A phenylalanine on a β-strand, flanked by leucine and valine, marks this site on a dinitrogenase iron-molybdenum cofactor biosynthesis domain-containing protein from Bacteroidota. The binder is a 91-residue minibinder.

Target sequence: MKKRVAIPVTNEQLSEFFGECNHYEIFGIDGKIVDRERMSLPAGTTTSELPGWLEEMGITDVITFRVNPKIIHLFASKKVNLFVGVPVNSPEVLIEEYLQGKLESDEKIIREITYSTKKIDV

Starting binder: NFSEKNYPKAYQIGFGEDIYVSLRIKKMSDDGKELIVKVIFNAEKKYEGIVELDDDKKVIKLELYSEKSGEELELSESLEKLIKMKIENML

Computed backbone of the complex, before any changes:
Amino acid sequence: MKKRVAIPVTNEQLSEFFGECNHYEIFGIDGKIVDRERMSLPAGTTTSELPGWLEEMGITDVITFRVNPKIIHLFASKKVNLFVGVPVNSPEVLIEEYLQGKLESDEKIIREITYSTKKIDV
Amino acid sequence: NFSEKNYPKAYQIGFGEDIYVSLRIKKMSDDGKELIVKVIFNAEKKYEGIVELDDDKKVIKLELYSEKSGEELELSESLEKLIKMKIENML
Repeated sequence: MKKRVAIPVTNEQLSEFFGECNHYEIFGIDGKIVDRERMSLPAGTTTSELPGWLEEMGITDVITFRVNPKIIHLFASKKVNLFVGVPVNSPEVLIEEYLQGKLESDEKIIREITYSTKKIDV
Repeated sequence: NFSEKNYPKAYQIGFGEDIYVSLRIKKMSDDGKELIVKVIFNAEKKYEGIVELDDDKKVIKLELYSEKSGEELELSESLEKLIKMKIENML
């Protein structure tokens, strides 16, 4: 399946906070990298509008380090795979790790962001 | 037969009441109709998921078993639906 992977970038590295980036690097993937483009946010776009906007742009995956829990919840209903707690690195390193199946999240960061509770009503 | 498949980890689903789910496809059968997935709740409780797909790659069965106890976890209908949709998004 073809993928379009968005990486929010600040100063040539993964932005530390989702929604606070200079731009998105978008990688088109079809077994390998087949396209790369830069995408700027529309002026006046709020962070809570980003999950829907990324879905509308055909983004299939978003790589993040830190992200507000409310934004994680907004991604829940979207056809977008969200990676949270991925250590900061350059887009080139991150997309290669994605391709190799090596991209991992730091579970301590995920727990910090979400207040990891013991209450699971599944 | 299953073959190991390395999908990117750490897919997060937020579901009300602070339930957060990480998903990873670990293995896929040769005919592409069965998956073994790893599911982690709130970065702590780990489950192995047994998944069946129909010919259209839709999830028709999802069963989660605790990695610790082996017991099957009963999912609410809402959470099950979201997890199924996210698995389908990964395919």

Every structure and every change in binding described here is a prediction, and none is measured. Mutations are always in the binder, and each variant is compared with the parent sequence, the best design up to that point.

## Variant 1

Q: What does S to A at position 22, in the second strand, do?

A: It outperforms the starting binder by a wide margin in silico and becomes the parent sequence. Neither residue holds a lasting contact with the target, so direct contacts do not explain the gain. The binder settles differently, however: its A10 meets target F83 and pairs backbones with L103, while its Q12 gives up a backbone hydrogen bond to target L82. Removing the hydroxyl may act indirectly by favoring this placement.

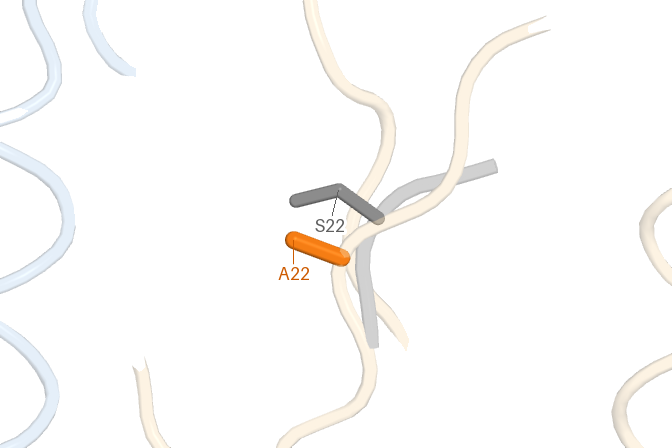
S to A at position 22, with the old side chain gray and the new orange; target residues, blue in close-ups, are too distant to appear. Each close-up shows one of several predicted models, with close polar atoms joined by dashes; the text counts only contacts that most of the models share.

## Variant 2

Q: How do Y to T at loop position 11 and M to F at helix position 90 fare together?

A: They underperform badly in silico. Binder Y11 pairs backbones with target V84 and lies against S105 and I110, whereas threonine only grazes L82 in a displaced binder. Binder F90 keeps the backbone bond to target K3 and adds contact with N81. Losing the tyrosine is the likelier cause, though neither mutation is tested alone.

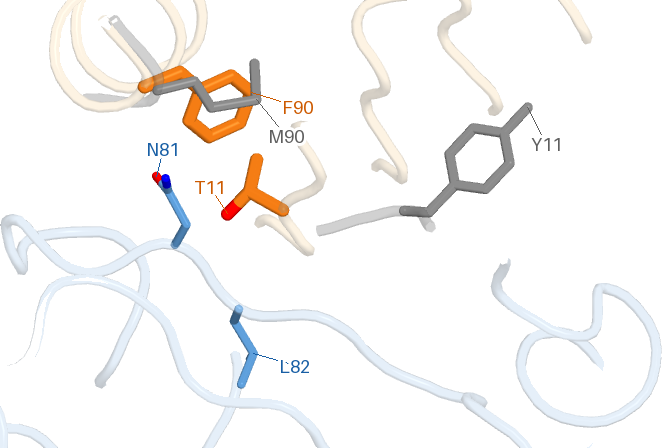
Y to T at position 11 and M to F at position 90, with target N81 and L82 and the old binder overlaid on the new pose.

## Variant 3

Q: What follows from A to I at loop position 10 with Q to E at position 12, in the first strand?

A: The variant falls far below the parent sequence in silico. Binder I10 touches target N81 and F83 but lacks alanine's backbone bond to L103. Binder E12 loses glutamine's hydrogen bond to target N81, and the binder moves. Added bulk, added charge or both may disturb the alignment.

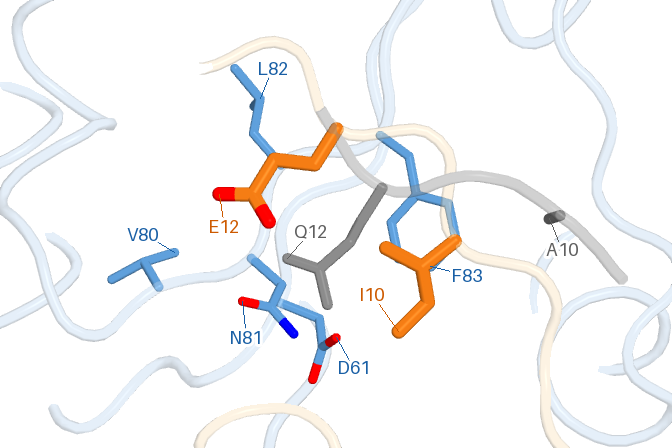
A to I at position 10 and Q to E at position 12, near target V80 through F83, with the old binder overlaid on the new pose.

## Variant 4

Q: What about A to Q at position 10 with I to T at position 13, in the first strand?

A: This pair also underperforms heavily in silico. Binder I13 rests among target I72, L82 and V84 and pairs backbones with L82; the smaller, polar threonine only brushes I72. Binder Q10 retains target F83 but loses L103 and E104 as the binder repositions. Both mutated positions lose backbone pairing, so either could be responsible.

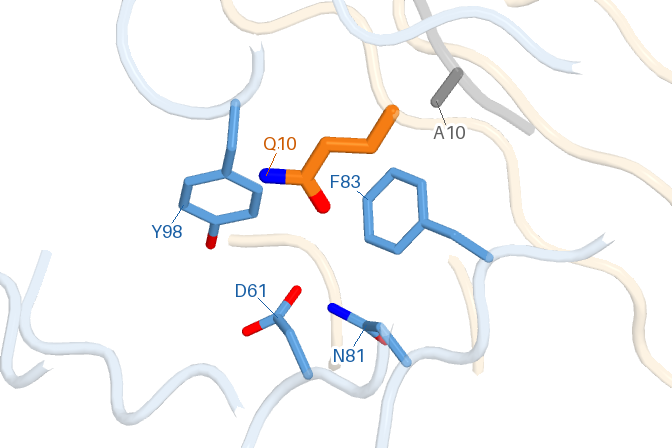
A to Q at position 10, near target N81, F83 and Y98, with the old binder overlaid on the new pose.

## Variant 5

Q: How does A to P at position 10 fare alone?

A: It underperforms severely in silico, and the binder cannot be placed reliably on the target. Alanine pairs its backbone with target L103. Proline has no amide hydrogen to donate and restricts backbone shape, which plausibly prevents that pairing.

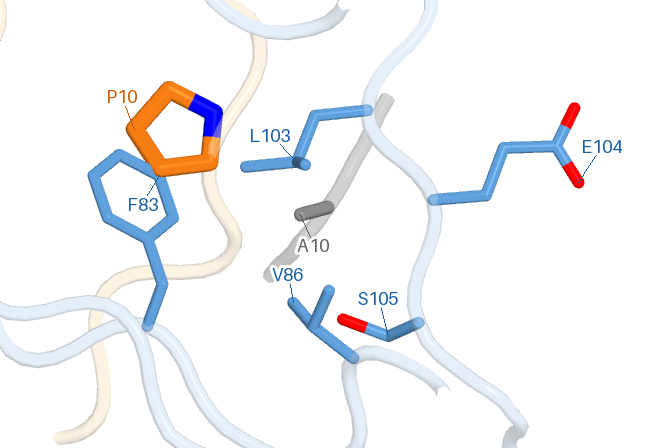
A to P at position 10, overlaid on the earlier pose, with target F83, L103 and E104.

## Variant 6

Q: What happens with Y to R at loop position 7 and F to L at position 15, in the first strand?

A: Performance drops steeply in silico, and no dependable arrangement of the complex emerges. In the parent sequence, binder Y7 only skims target G101, while binder F15 leans on target H73. Losing that aromatic contact may matter, but the new arginine cannot be excluded.

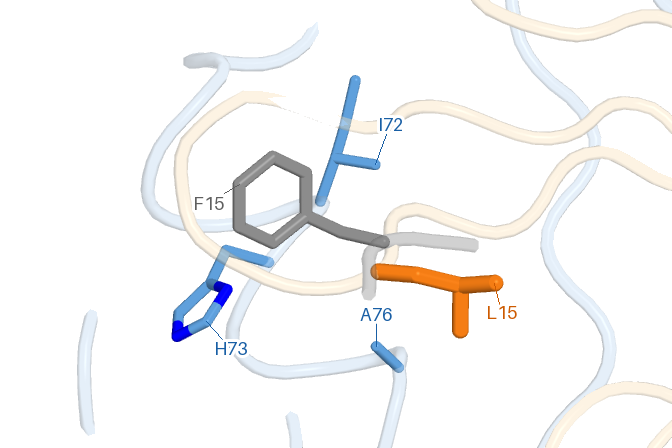
F to L at position 15, with target I72, H73 and A76.

## Variant 7

Q: What is the effect of Y to W at position 20, in the second strand?

A: Tryptophan greatly underperforms tyrosine in silico. Binder Y20 contacts target I72, H73 and T117 and hydrogen bonds to H73. The larger ring reaches target P69 and T114 but leaves H73, and binder I13 loses its packing against target L82. The extra surface apparently cannot replace tyrosine's more specific fit.

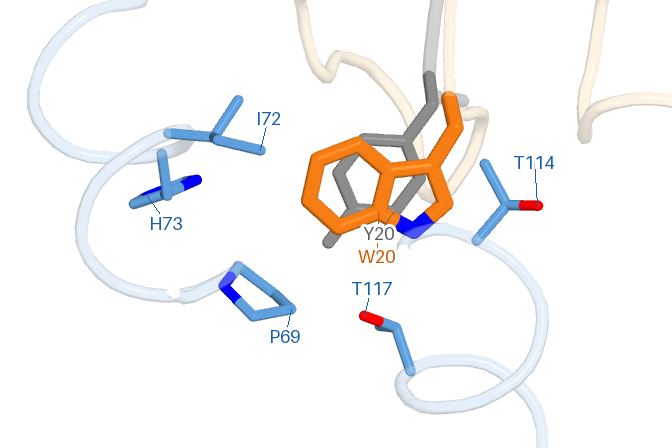
Y to W at position 20, among target P69, I72, H73, T114 and T117.

## Variant 8

Q: Where do F to Q at position 15 and M to R at position 90 leave the design?

A: They leave it far behind the parent sequence in silico. Glutamine makes only glancing contact with target H73, and binder Y20 also loses its hold on that histidine. Binder R90 keeps the backbone bond to target K3 and adds N81 and F83. Disruption around H73 is a reasonable explanation, although the added charge may contribute.

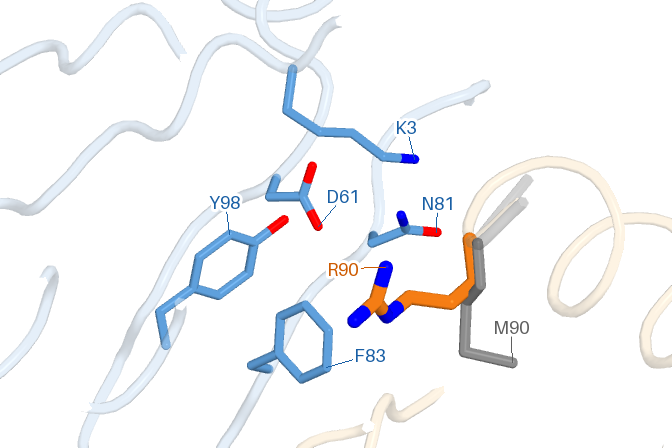
M to R at position 90, near target K3, N81 and F83.

## Variant 9

Q: What comes of two loop mutations, P to A at position 8 and N to L at position 42?

A: Together they underperform sharply in silico. Binder P8 sits against the rings of target F83 and Y98, and alanine loses both. Binder L42 meets target T114 more faintly than asparagine does, and binder A43 loses target I110. Proline often suits aromatic surfaces, but the cost could come from either loop.

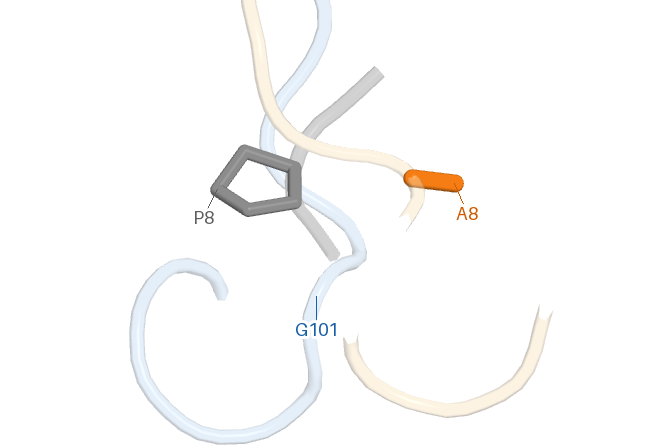
P to A at position 8, beside target G101, with the old binder overlaid on the new pose.

## Variant 10

Q: How do A to G at loop position 43 and M to L at position 90 fare?

A: This variant outperforms the parent sequence in silico, and both mutations are carried forward. Glycine largely withdraws from target I110, R111 and T114, while leucine trades the backbone bond to target K3 for packing against N81 and F83. Binder Y11 and I40 both gain contact with target E107, Y11 also forming a hydrogen bond. Leucine's fit or a more flexible loop could explain the gain; their effects are not separated.

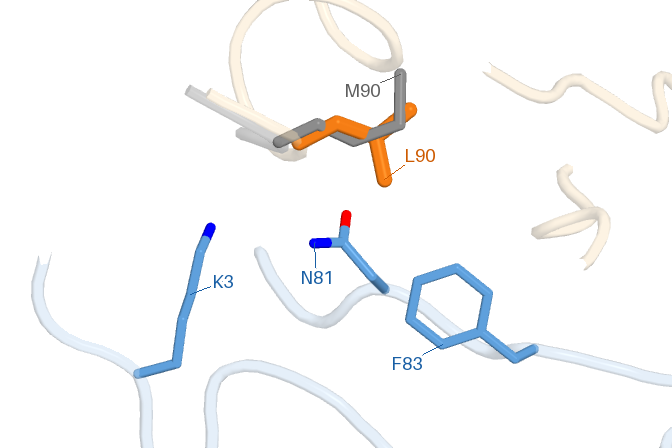
M to L at position 90, with target K3, N81 and F83.

## Variant 11

Q: What does E to D at position 44, in the fourth strand, change?

A: It roughly matches the new parent sequence in silico. The shorter acid no longer reaches target R111, while binder G43 gains a backbone hydrogen bond to target T114. The arginine contact seems either minor or compensated.

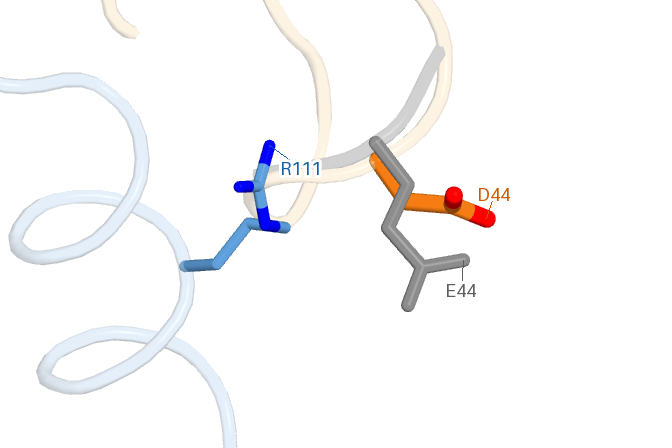
E to D at position 44, with target R111.

## Variant 12

Q: How does the design respond to G to F at position 14, in the first strand?

A: It holds level in silico, and the parent sequence stays. Like glycine, phenylalanine scarcely meets target I72, so the ring probably adds little interface. New contacts elsewhere, including a salt bridge from binder E44 to target K118, bring no clear predicted benefit.

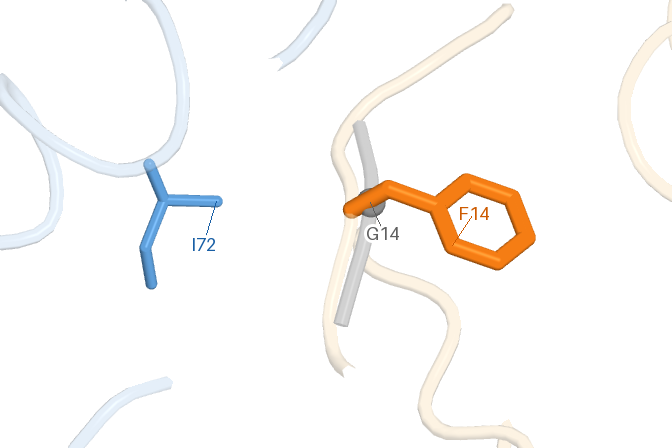
G to F at position 14, beside target I72.

## Variant 13

Q: What results from Y to I at position 20?

A: Isoleucine underperforms in silico. It keeps target I72 and T114 and adds I113, but loses both the packing and the hydrogen bond with H73. Tryptophan loses these too, suggesting that hydrophobic contact alone is insufficient here.

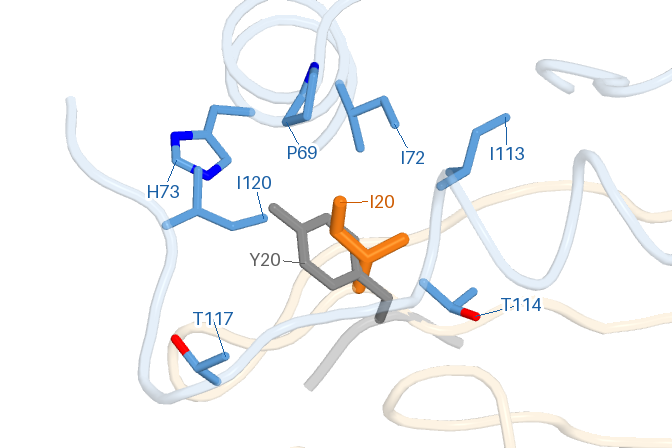
Y to I at position 20, near target I72, H73, I113 and T114.

## Variant 14

Q: What does L to E at position 91, the binder's C-terminus, do?

A: The variant underperforms by a large margin in silico. Both residues have only faint contact with target M1 and K3. Elsewhere, target E107 loses binder I40 and gains a salt bridge with binder K38. These contacts do not explain so large a drop.

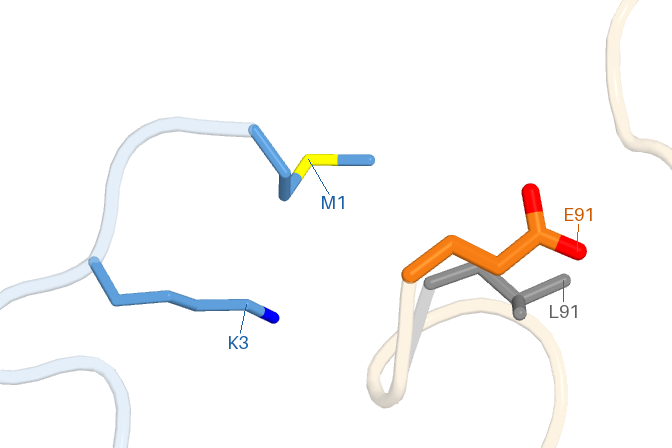
L to E at position 91, with target M1 and K3.

## Variant 15

Q: How does N to H at loop position 6 compare?

A: It performs on a par with the parent sequence in silico and is not kept. Asparagine hovers near target L99, Q100 and G101, and histidine settles against Q100. This peripheral contact appears to count for little.

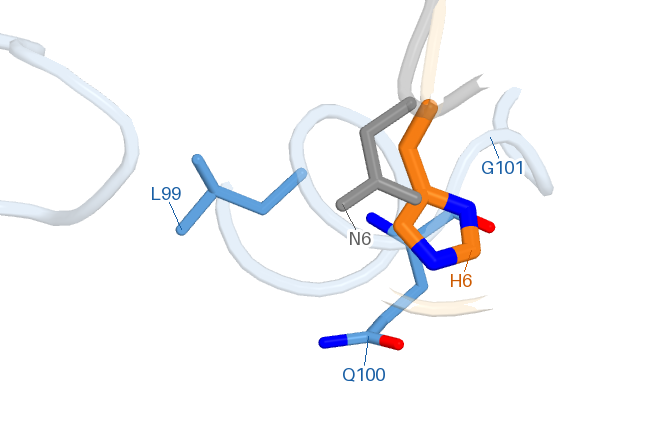
N to H at position 6, with target L99, Q100 and G101.

## Variant 16

Q: What happens when A to P at position 10 accompanies I to L at position 13?

A: The combination underperforms drastically in silico, leaving the binder's placement uncertain. In the parent sequence these positions pair backbones with target L103 and L82, respectively. Proline alone has the same effect in variant 5, so it may suffice, and leucine's own effect remains unknown.

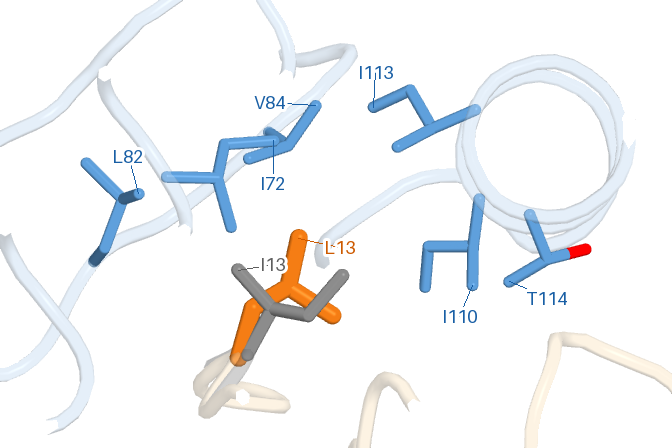
I to L at position 13, near target I72, L82 and V84.

## The resulting design

The best design combines S to A at position 22, A to G at position 43 and M to L at position 90. It far outperforms the starting binder in silico, and its interface is confidently predicted.

Final binder: NFSEKNYPKAYQIGFGEDIYVALRIKKMSDDGKELIVKVIFNGEKKYEGIVELDDDKKVIKLELYSEKSGEELELSESLEKLIKMKIENLL

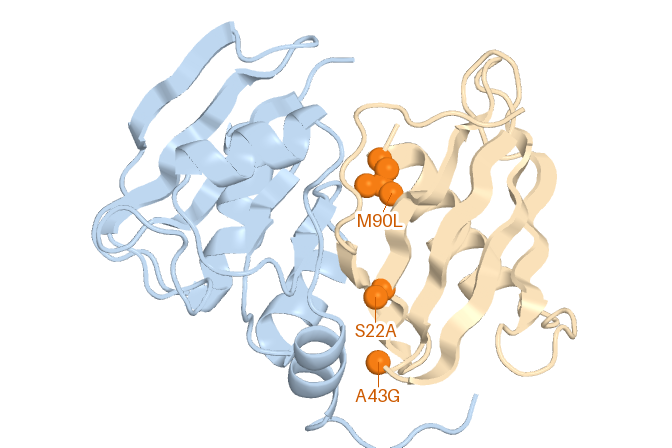
The final complex, with the target pale blue, the binder pale orange and side chains that differ from the start as orange spheres.

## What this target wants

The predictions favor a binder whose positions 9 to 13 pair backbones with target L103, V84 and L82. That stretch does best with a small alanine at 10, tyrosine at 11, neutral glutamine at 12 and hydrophobic isoleucine at 13, preceded by proline at 8 against target F83 and Y98. Most of these preferences are inferred from paired mutations.

At target H73, the predictions favor binder Y20, which offers both a ring and a hydrogen bond, with binder F15 alongside. They also favor alanine at 22, away from direct contact, and glycine at 43 together with leucine at 90, which meets target N81 and F83.

The clearest things to avoid are proline at 10, tryptophan or isoleucine at 20, and glutamate at 91. The mutations tried at binder positions 6, 14 and 44 leave predicted binding about the same.